Side-chain replacements in a nanobody against an Actinomadura DUF4404 protein

The target is a DUF4404 family protein from Actinomadura, or possibly one domain of it: MTQNQQINAGPPREVEEALARVERLLDAHAGDLDEPGRARRDLADVREEADSDDPDTERMEGALTRLGRRVTGVAVLAEAVHALGTAIGVGG

The starting design is a 116-residue nanobody (VHH): QVQLVESGGGLVQPRGSLRLSCAASGFTFVFFTVSWYRQAPGKEREMVSTIRPLGGGTNYSDSVKGRFTISRDNAKNTVYLHMNSLKPEDTAVYYCNAEGVSPDPWGQGTQVTVSS

Here is the predicted structure of the unmutated complex.
Amino acid sequence: MTQNQQINAGPPREVEEALARVERLLDAHAGDLDEPGRARRDLADVREEADSDDPDTERMEGALTRLGRRVTGVAVLAEAVHALGTAIGVGG
Amino acid sequence: QVQLVESGGGLVQPRGSLRLSCAASGFTFVFFTVSWYRQAPGKEREMVSTIRPLGGGTNYSDSVKGRFTISRDNAKNTVYLHMNSLKPEDTAVYYCNAEGVSPDPWGQGTQVTVSS
């Protein structure tokens, strides 16, 4: 049962799963977006803060809001982004 | 296509209540500031209430504070305006709007008439 758990850096499992889902869906639906490169940058900003030892909640909420607006026309992706916000604790 | 549809208006007695709905399609409300406005005959459209993206909170005009409540149901992609203690001066066409959506969507409005 012993595992090396000393270097389990990164976000809680729920947040990591939500991030990974958005990343997969963004790749799958990039062709449906006006500015997929900017959406990827906003998602990277969310992941950067989520992986940080001292996350900036305001920066993360801003990046989530920008990302959500960019993907709002693709329902499954918008739902995934909202779920990510809920997992992080900034989505209502 | 981006669309807003208001509903729930009607004729109500003073001190009565109504719930207005603003249903969105083509975009997801939770990422946008959504506002209710109203326009009475011969007057300019005025802001009534606002709900900010995600958990950013709500705001109300002084004329409706304490009587109206804005809320969001994300599962239904719908914003509500709960109107209590209605007065004749609340008579107007009520519109919802989402800021930052392109093109800027407005609904067609729903008529609220408060009379004895």

Residues are numbered sequentially along each chain, not by an antibody scheme. Every structure and every gain or loss described here is a computational estimate, not a measurement.

The binder sits against a helical surface and the target's C-terminal tail. In CDR1, the backbone of Thr28 hydrogen bonds to target Thr72, Val30 rests on target His82, and Phe32 lies against target Arg69 and Thr72. Binder Phe31 contacts target Gly68, Val81 and His82, with a backbone hydrogen bond to Arg69. In CDR2, Pro53 meets target Thr65, and Leu54 meets target Glu61, Leu64, Val90 and Gly91. The binder's framework Asn74 touches target His82 and hydrogen bonds to the backbone of target Gly92. Each mutant is made from the working design, the best so far, and compared with it. Replacements are always in the binder.

Changing Pro53 to Val and Leu54 to Pro appears, in the model, to compromise binding. No reliable pose emerges. The pair moves proline's backbone constraint one step along CDR2 and removes the leucine that reaches target Glu61, Leu64 and the tail. Either could unsettle the loop, and neither is kept.

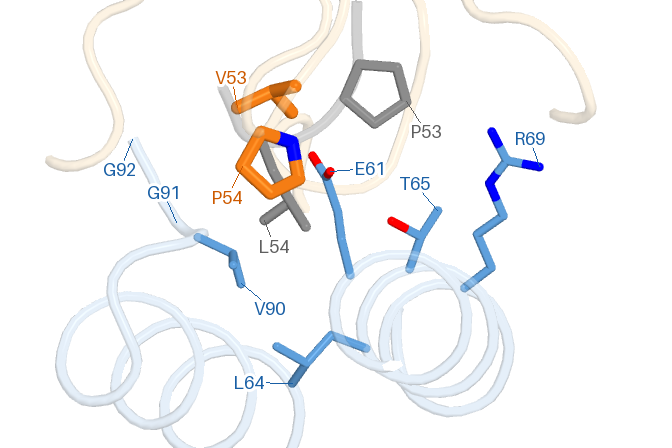
Pro53 to Val and Leu54 to Pro, laid onto the earlier pose near target Glu61, Leu64, Thr65 and Val90, with old side chains gray, new ones orange and target residues blue. Dashes in these pictures mark polar contacts in a single prediction; the text follows the consensus of the predictions, so the two can differ.

The Thr28 to Ala mutant's affinity is estimated to be higher than that of the working design. This CDR1 position hydrogen bonds to target Thr72 through its backbone both before and after, so threonine's hydroxyl seems dispensable. The unchanged contact does not explain the gain. Ala28 is carried forward.

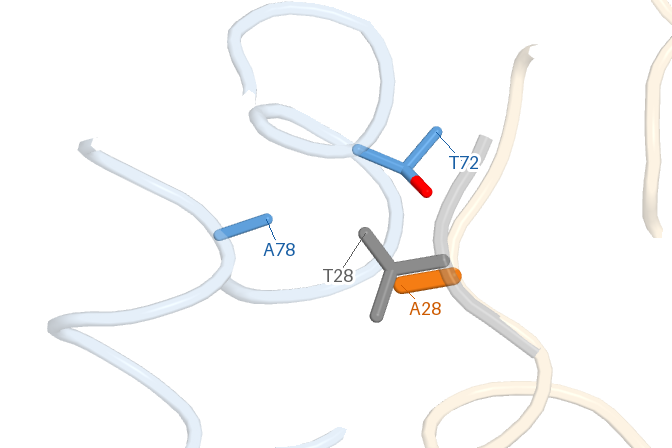
Thr28 to Ala, with target Thr72 and Ala78.

For the mutant with Gly26 to Trp and Phe31 to Leu, predicted affinity declines steeply. The model cannot place it with confidence. Binder Gly26 only grazes target Thr72 and Gly73, where an indole may not fit. In the working design, Phe31 covers target Gly68, Ala78, Val81 and His82, and leucine offers that patch no flat ring. Both replacements are dropped.

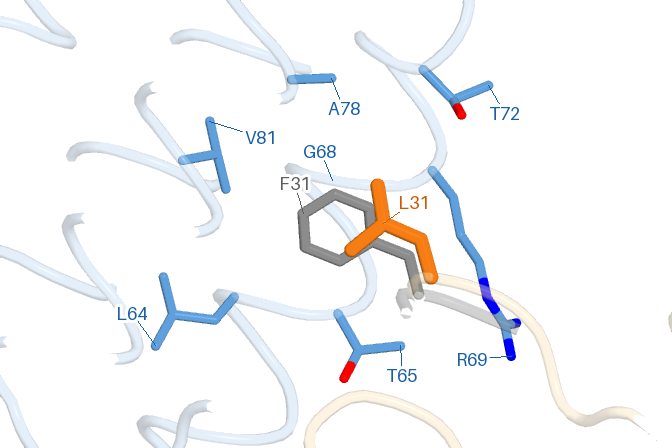
Phe31 to Leu, overlaid on the earlier pose among target Gly68, Arg69, Ala78 and Val81.

Per the model, combining Phe31 to Thr with Phe32 to Trp probably lowers affinity a great deal. There is no dependable complex to inspect. Threonine is small and polar for the largely nonpolar patch under Phe31, while tryptophan may be too bulky where Phe32 meets target Arg69 and Thr72. Both phenylalanines stay.

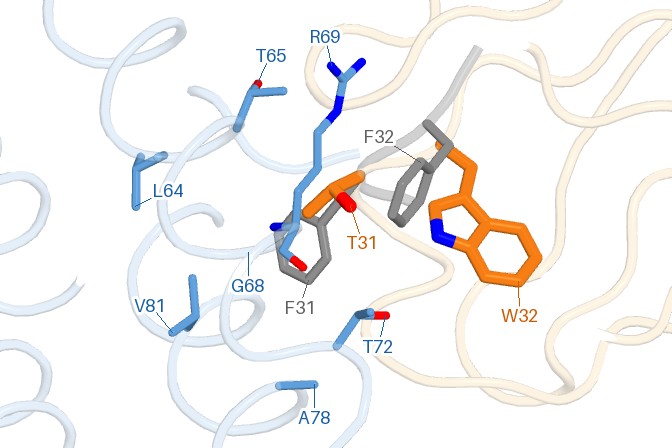
Phe31 to Thr and Phe32 to Trp, overlaid on the earlier pose beside target Gly68, Arg69, Thr72 and Val81.

The next mutant carries Val30 to Met and Leu54 to Val, and is predicted to bind far more weakly than the working design. Its position on the target is uncertain. The compact valine against target His82 becomes long and flexible, and the leucine against target Glu61 becomes shorter. Hydrophobic character alone seems insufficient at one or both sites, and the pair is set aside.

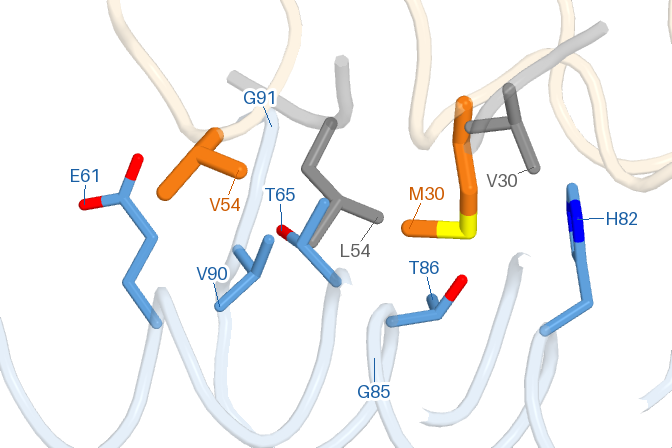
Val30 to Met and Leu54 to Val, with target Glu61, His82, Val90 and Gly91.

Replacing Phe27 with His and Val30 with Pro appears to compromise predicted binding severely. No convincing pose is found. Histidine puts a more polar ring where Phe27 leans on target Thr72. Proline removes a backbone NH and may bend CDR1 where Val30 meets target His82. The working design is unchanged.

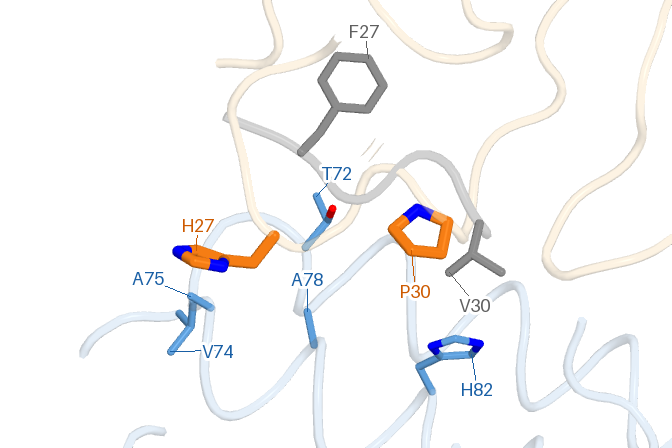
Phe27 to His and Val30 to Pro, overlaid on the earlier pose near target Thr72, Ala78 and His82.

With Phe27 to Leu and Gly55 to Ser, affinity is estimated to be higher than that of the working design. Leu27 only brushes target Thr72, which the phenylalanine pressed against. Ser55 keeps glycine's light contact with target Glu61, Val90 and Gly91 and extends it to Gly92. Elsewhere, a hydrogen bond that the working design makes from Asn74 to target His82 disappears. These contacts do not account for the improvement, though serine might steady the CDR2 turn. Both replacements are carried forward.

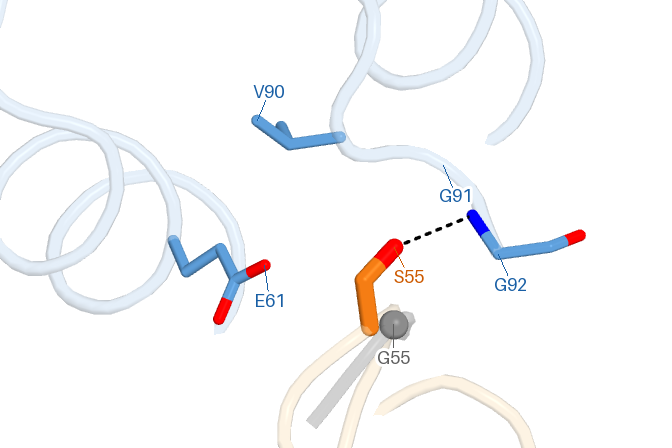
Gly55 to Ser, with target Glu61, Val90, Gly91 and Gly92.

For the Leu54 to Phe mutant, predicted affinity declines. Leucine in the working design contacts target Glu61, Leu64 and Gly91. Phenylalanine keeps Leu64 but trades the other two for Thr65 and Val90. Because this is a single replacement, the loss belongs to position 54, and it suggests that a rigid ring fits between helix and tail less well than an aliphatic chain. Leu54 stays.

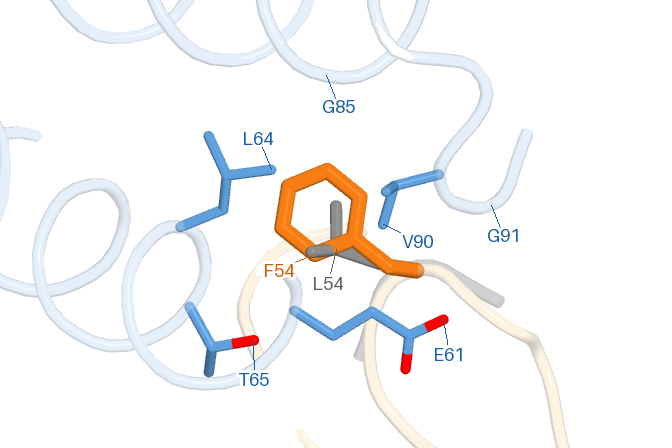
Leu54 to Phe, with target Glu61, Leu64, Thr65, Val90 and Gly91.

Per the model, Pro53 to Gly together with Val101 to Gly probably lowers affinity sharply. The predicted pose is unreliable. Glycine removes the ring that rests on target Thr65 and frees the CDR2 backbone. Binder Val101, in CDR3, has no consistent target contact, so Pro53 is the likelier source of the loss, although an indirect CDR3 effect remains possible. Neither is kept.

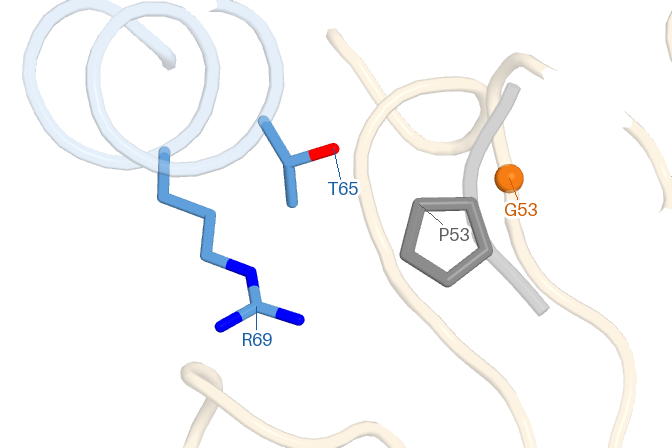
Pro53 to Gly, with target Thr65 and Arg69.

The next mutant carries Leu27 to Asn and Ser55 to Tyr, and is expected to bind far more weakly than the working design. It has no well-defined pose. Both original residues touch the target only lightly, but that need not mean they are free to vary. Tyrosine may crowd target Glu61 and the tail, and asparagine may cost CDR1 some hydrophobic support. Both are dropped.

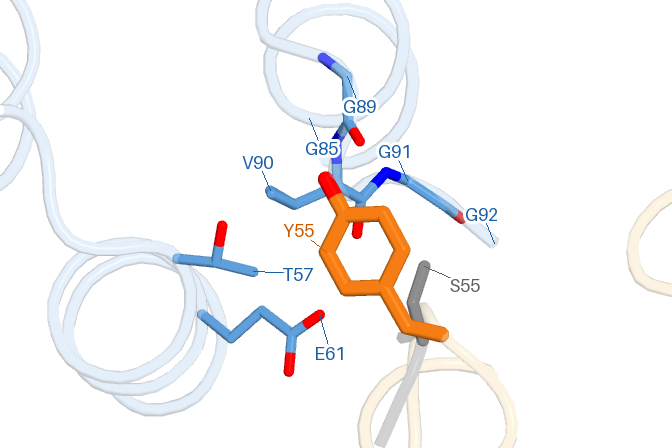
Ser55 to Tyr, overlaid on the earlier pose near target Glu61, Val90, Gly91 and Gly92.

Changing Phe31 to Gly and Phe32 to Pro appears, in the model, to compromise binding badly. A trustworthy complex does not form. The pair strips CDR1 of the rings that together span target Gly68, Arg69, Thr72, Ala78, Val81 and His82. It may also distort the backbone that hydrogen bonds to target Arg69. The working design stands.

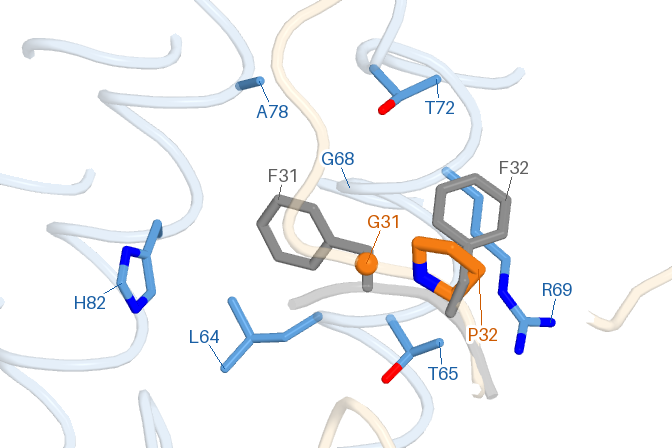
Phe31 to Gly and Phe32 to Pro, overlaid on the earlier pose beside target Gly68, Arg69, Thr72 and His82.

With Phe31 to Tyr and Pro53 to Arg, affinity is estimated to be far lower than that of the working design. The binder cannot be placed with confidence. Tyrosine keeps the ring but may push a hydroxyl into a nonpolar patch. Arginine puts a long cation at the contact with target Thr65, not far from target Arg69. Their effects cannot be separated, and neither is retained.

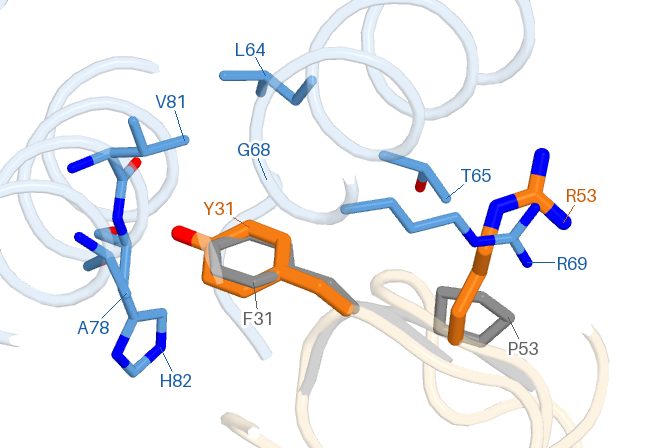
Phe31 to Tyr and Pro53 to Arg, overlaid on the earlier pose near target Thr65, Gly68, Arg69 and Val81.

For the mutant with Val30 to Ser and Phe31 to Arg, predicted affinity falls steeply. No credible pose results. Serine gives up nonpolar surface against target His82, and arginine brings charge to target Ala78 and Val81, where burying it would probably be costly. Both replacements are discarded.

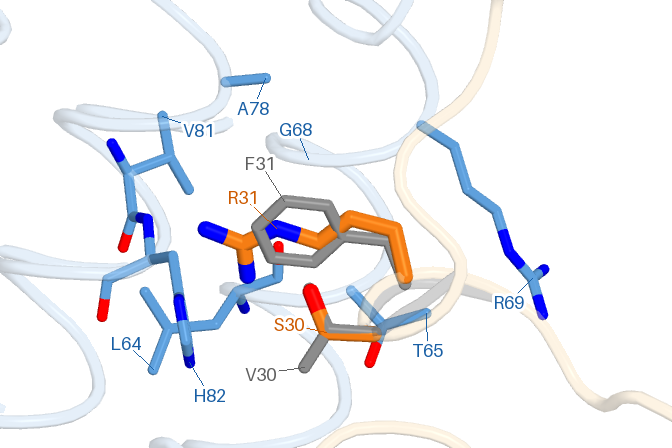
Val30 to Ser and Phe31 to Arg, overlaid on the earlier pose among target Arg69, Ala78, Val81 and His82.

Per the model, Phe31 to Leu with Ser55 to Gly probably lowers affinity greatly. The pose is again uncertain. Gly55 was compatible with a defined interface in earlier designs, so losing serine's light touch on the target tail seems the lesser problem. Suspicion falls on leucine failing to cover the patch around target Gly68 and Val81, though it is not tested alone. Phe31 and Ser55 stay.

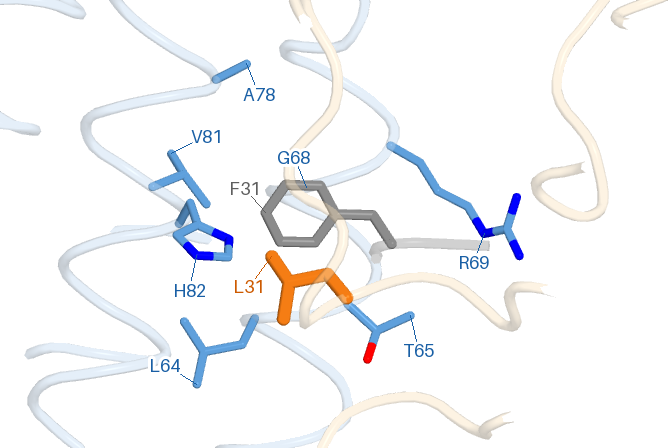
Phe31 to Leu, with target Gly68, Ala78, Val81 and His82.

The next mutant carries Leu27 to Phe and Leu54 to Met, and is predicted to bind more strongly than the working design. The restored Phe27 again rests firmly on target Thr72. Met54 keeps target Glu61 and Leu64 and exchanges Gly91 for Val90, a fit that its flexible, unbranched chain may allow. Elsewhere, binder Phe31 gains packing against target Arg69, Ser55 settles on target Val90, and Asn74 recovers its hydrogen bond to target His82. The credit cannot be divided, and both replacements are carried forward.

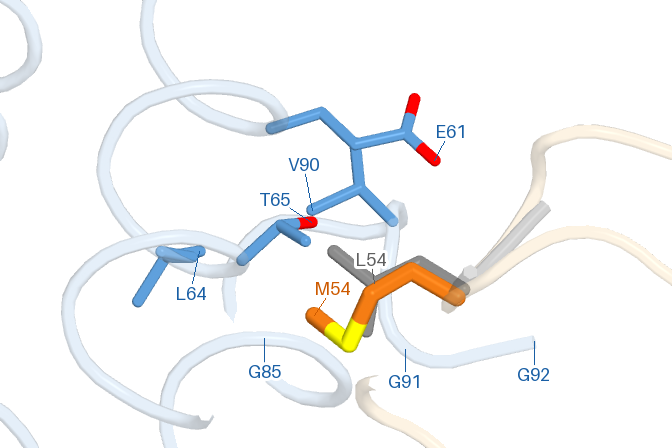
Leu54 to Met, with target Glu61, Leu64, Val90 and Gly91.

Changing Met54 to Leu and Gly57 to Ser appears to compromise predicted binding. Leu54 keeps methionine's partners and adds target Gly91 and a backbone-to-backbone hydrogen bond with Gly92. However, binder Phe31 loses its packing on target Arg69, and Ser55 loses its packing on target Val90. Local gains may be outweighed by a poorer overall fit. Binder position 57 makes no steady contact either way, but serine could still alter the loop. Neither replacement is kept.

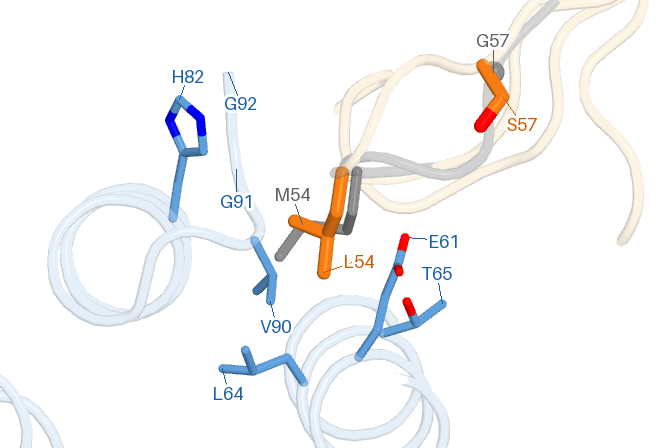
Met54 to Leu and Gly57 to Ser, with target Glu61, Leu64, Val90 and Gly92.

The best design overall differs from the start by Thr28 to Ala, Leu54 to Met and Gly55 to Ser. It is predicted to bind far better than the starting design, with a confidently modelled interface.

Its sequence is: QVQLVESGGGLVQPRGSLRLSCAASGFAFVFFTVSWYRQAPGKEREMVSTIRPMSGGTNYSDSVKGRFTISRDNAKNTVYLHMNSLKPEDTAVYYCNAEGVSPDPWGQGTQVTVSS

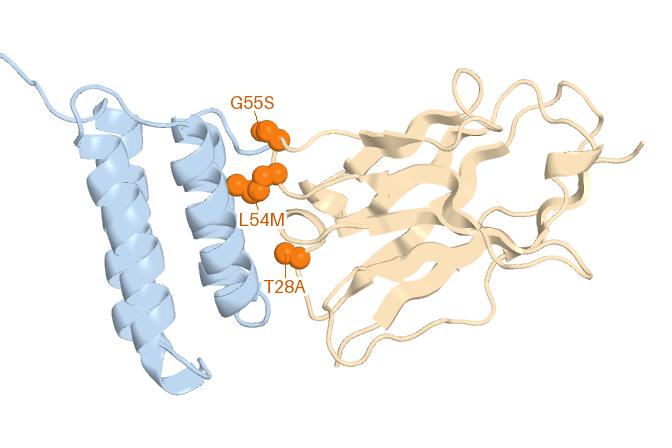
The final complex, with the target pale blue, the binder pale orange and the side chains that differ from the start as orange spheres.

On this target, the predictions favor a hydrophobic CDR1 laid across the helices. Binder Phe31 has the broadest footprint, covering target Gly68, Arg69, Ala78, Val81 and His82. Every mutant that changes it fares much worse, though each carries a second replacement. Around it, the favored arrangement has Phe32 against target Arg69 and Thr72, Phe27 against target Thr72, and a compact Val30 against target His82. Position 28 bonds through its backbone and does better as alanine than as threonine.

In CDR2, the predictions favor Pro53 against target Thr65 and a long aliphatic residue at 54, methionine in the best design, reaching target Glu61, Leu64 and Val90. A small, polar Ser55 completes the loop, hydrogen bonding through its backbone to target Glu61 and through its side chain to the backbone of target Val90. The binder's framework Arg72 and Asn74 bond to the backbone of target Gly92, and Asn74 also engages target His82.

The clearest replacement to avoid is phenylalanine at binder position 54. With less certainty, since the evidence comes from paired replacements, the predictions also disfavor losing Phe31 or Pro53, adding proline to either contact loop, placing polar side chains at 27 or 30, and placing bulky rings at 26 or 55.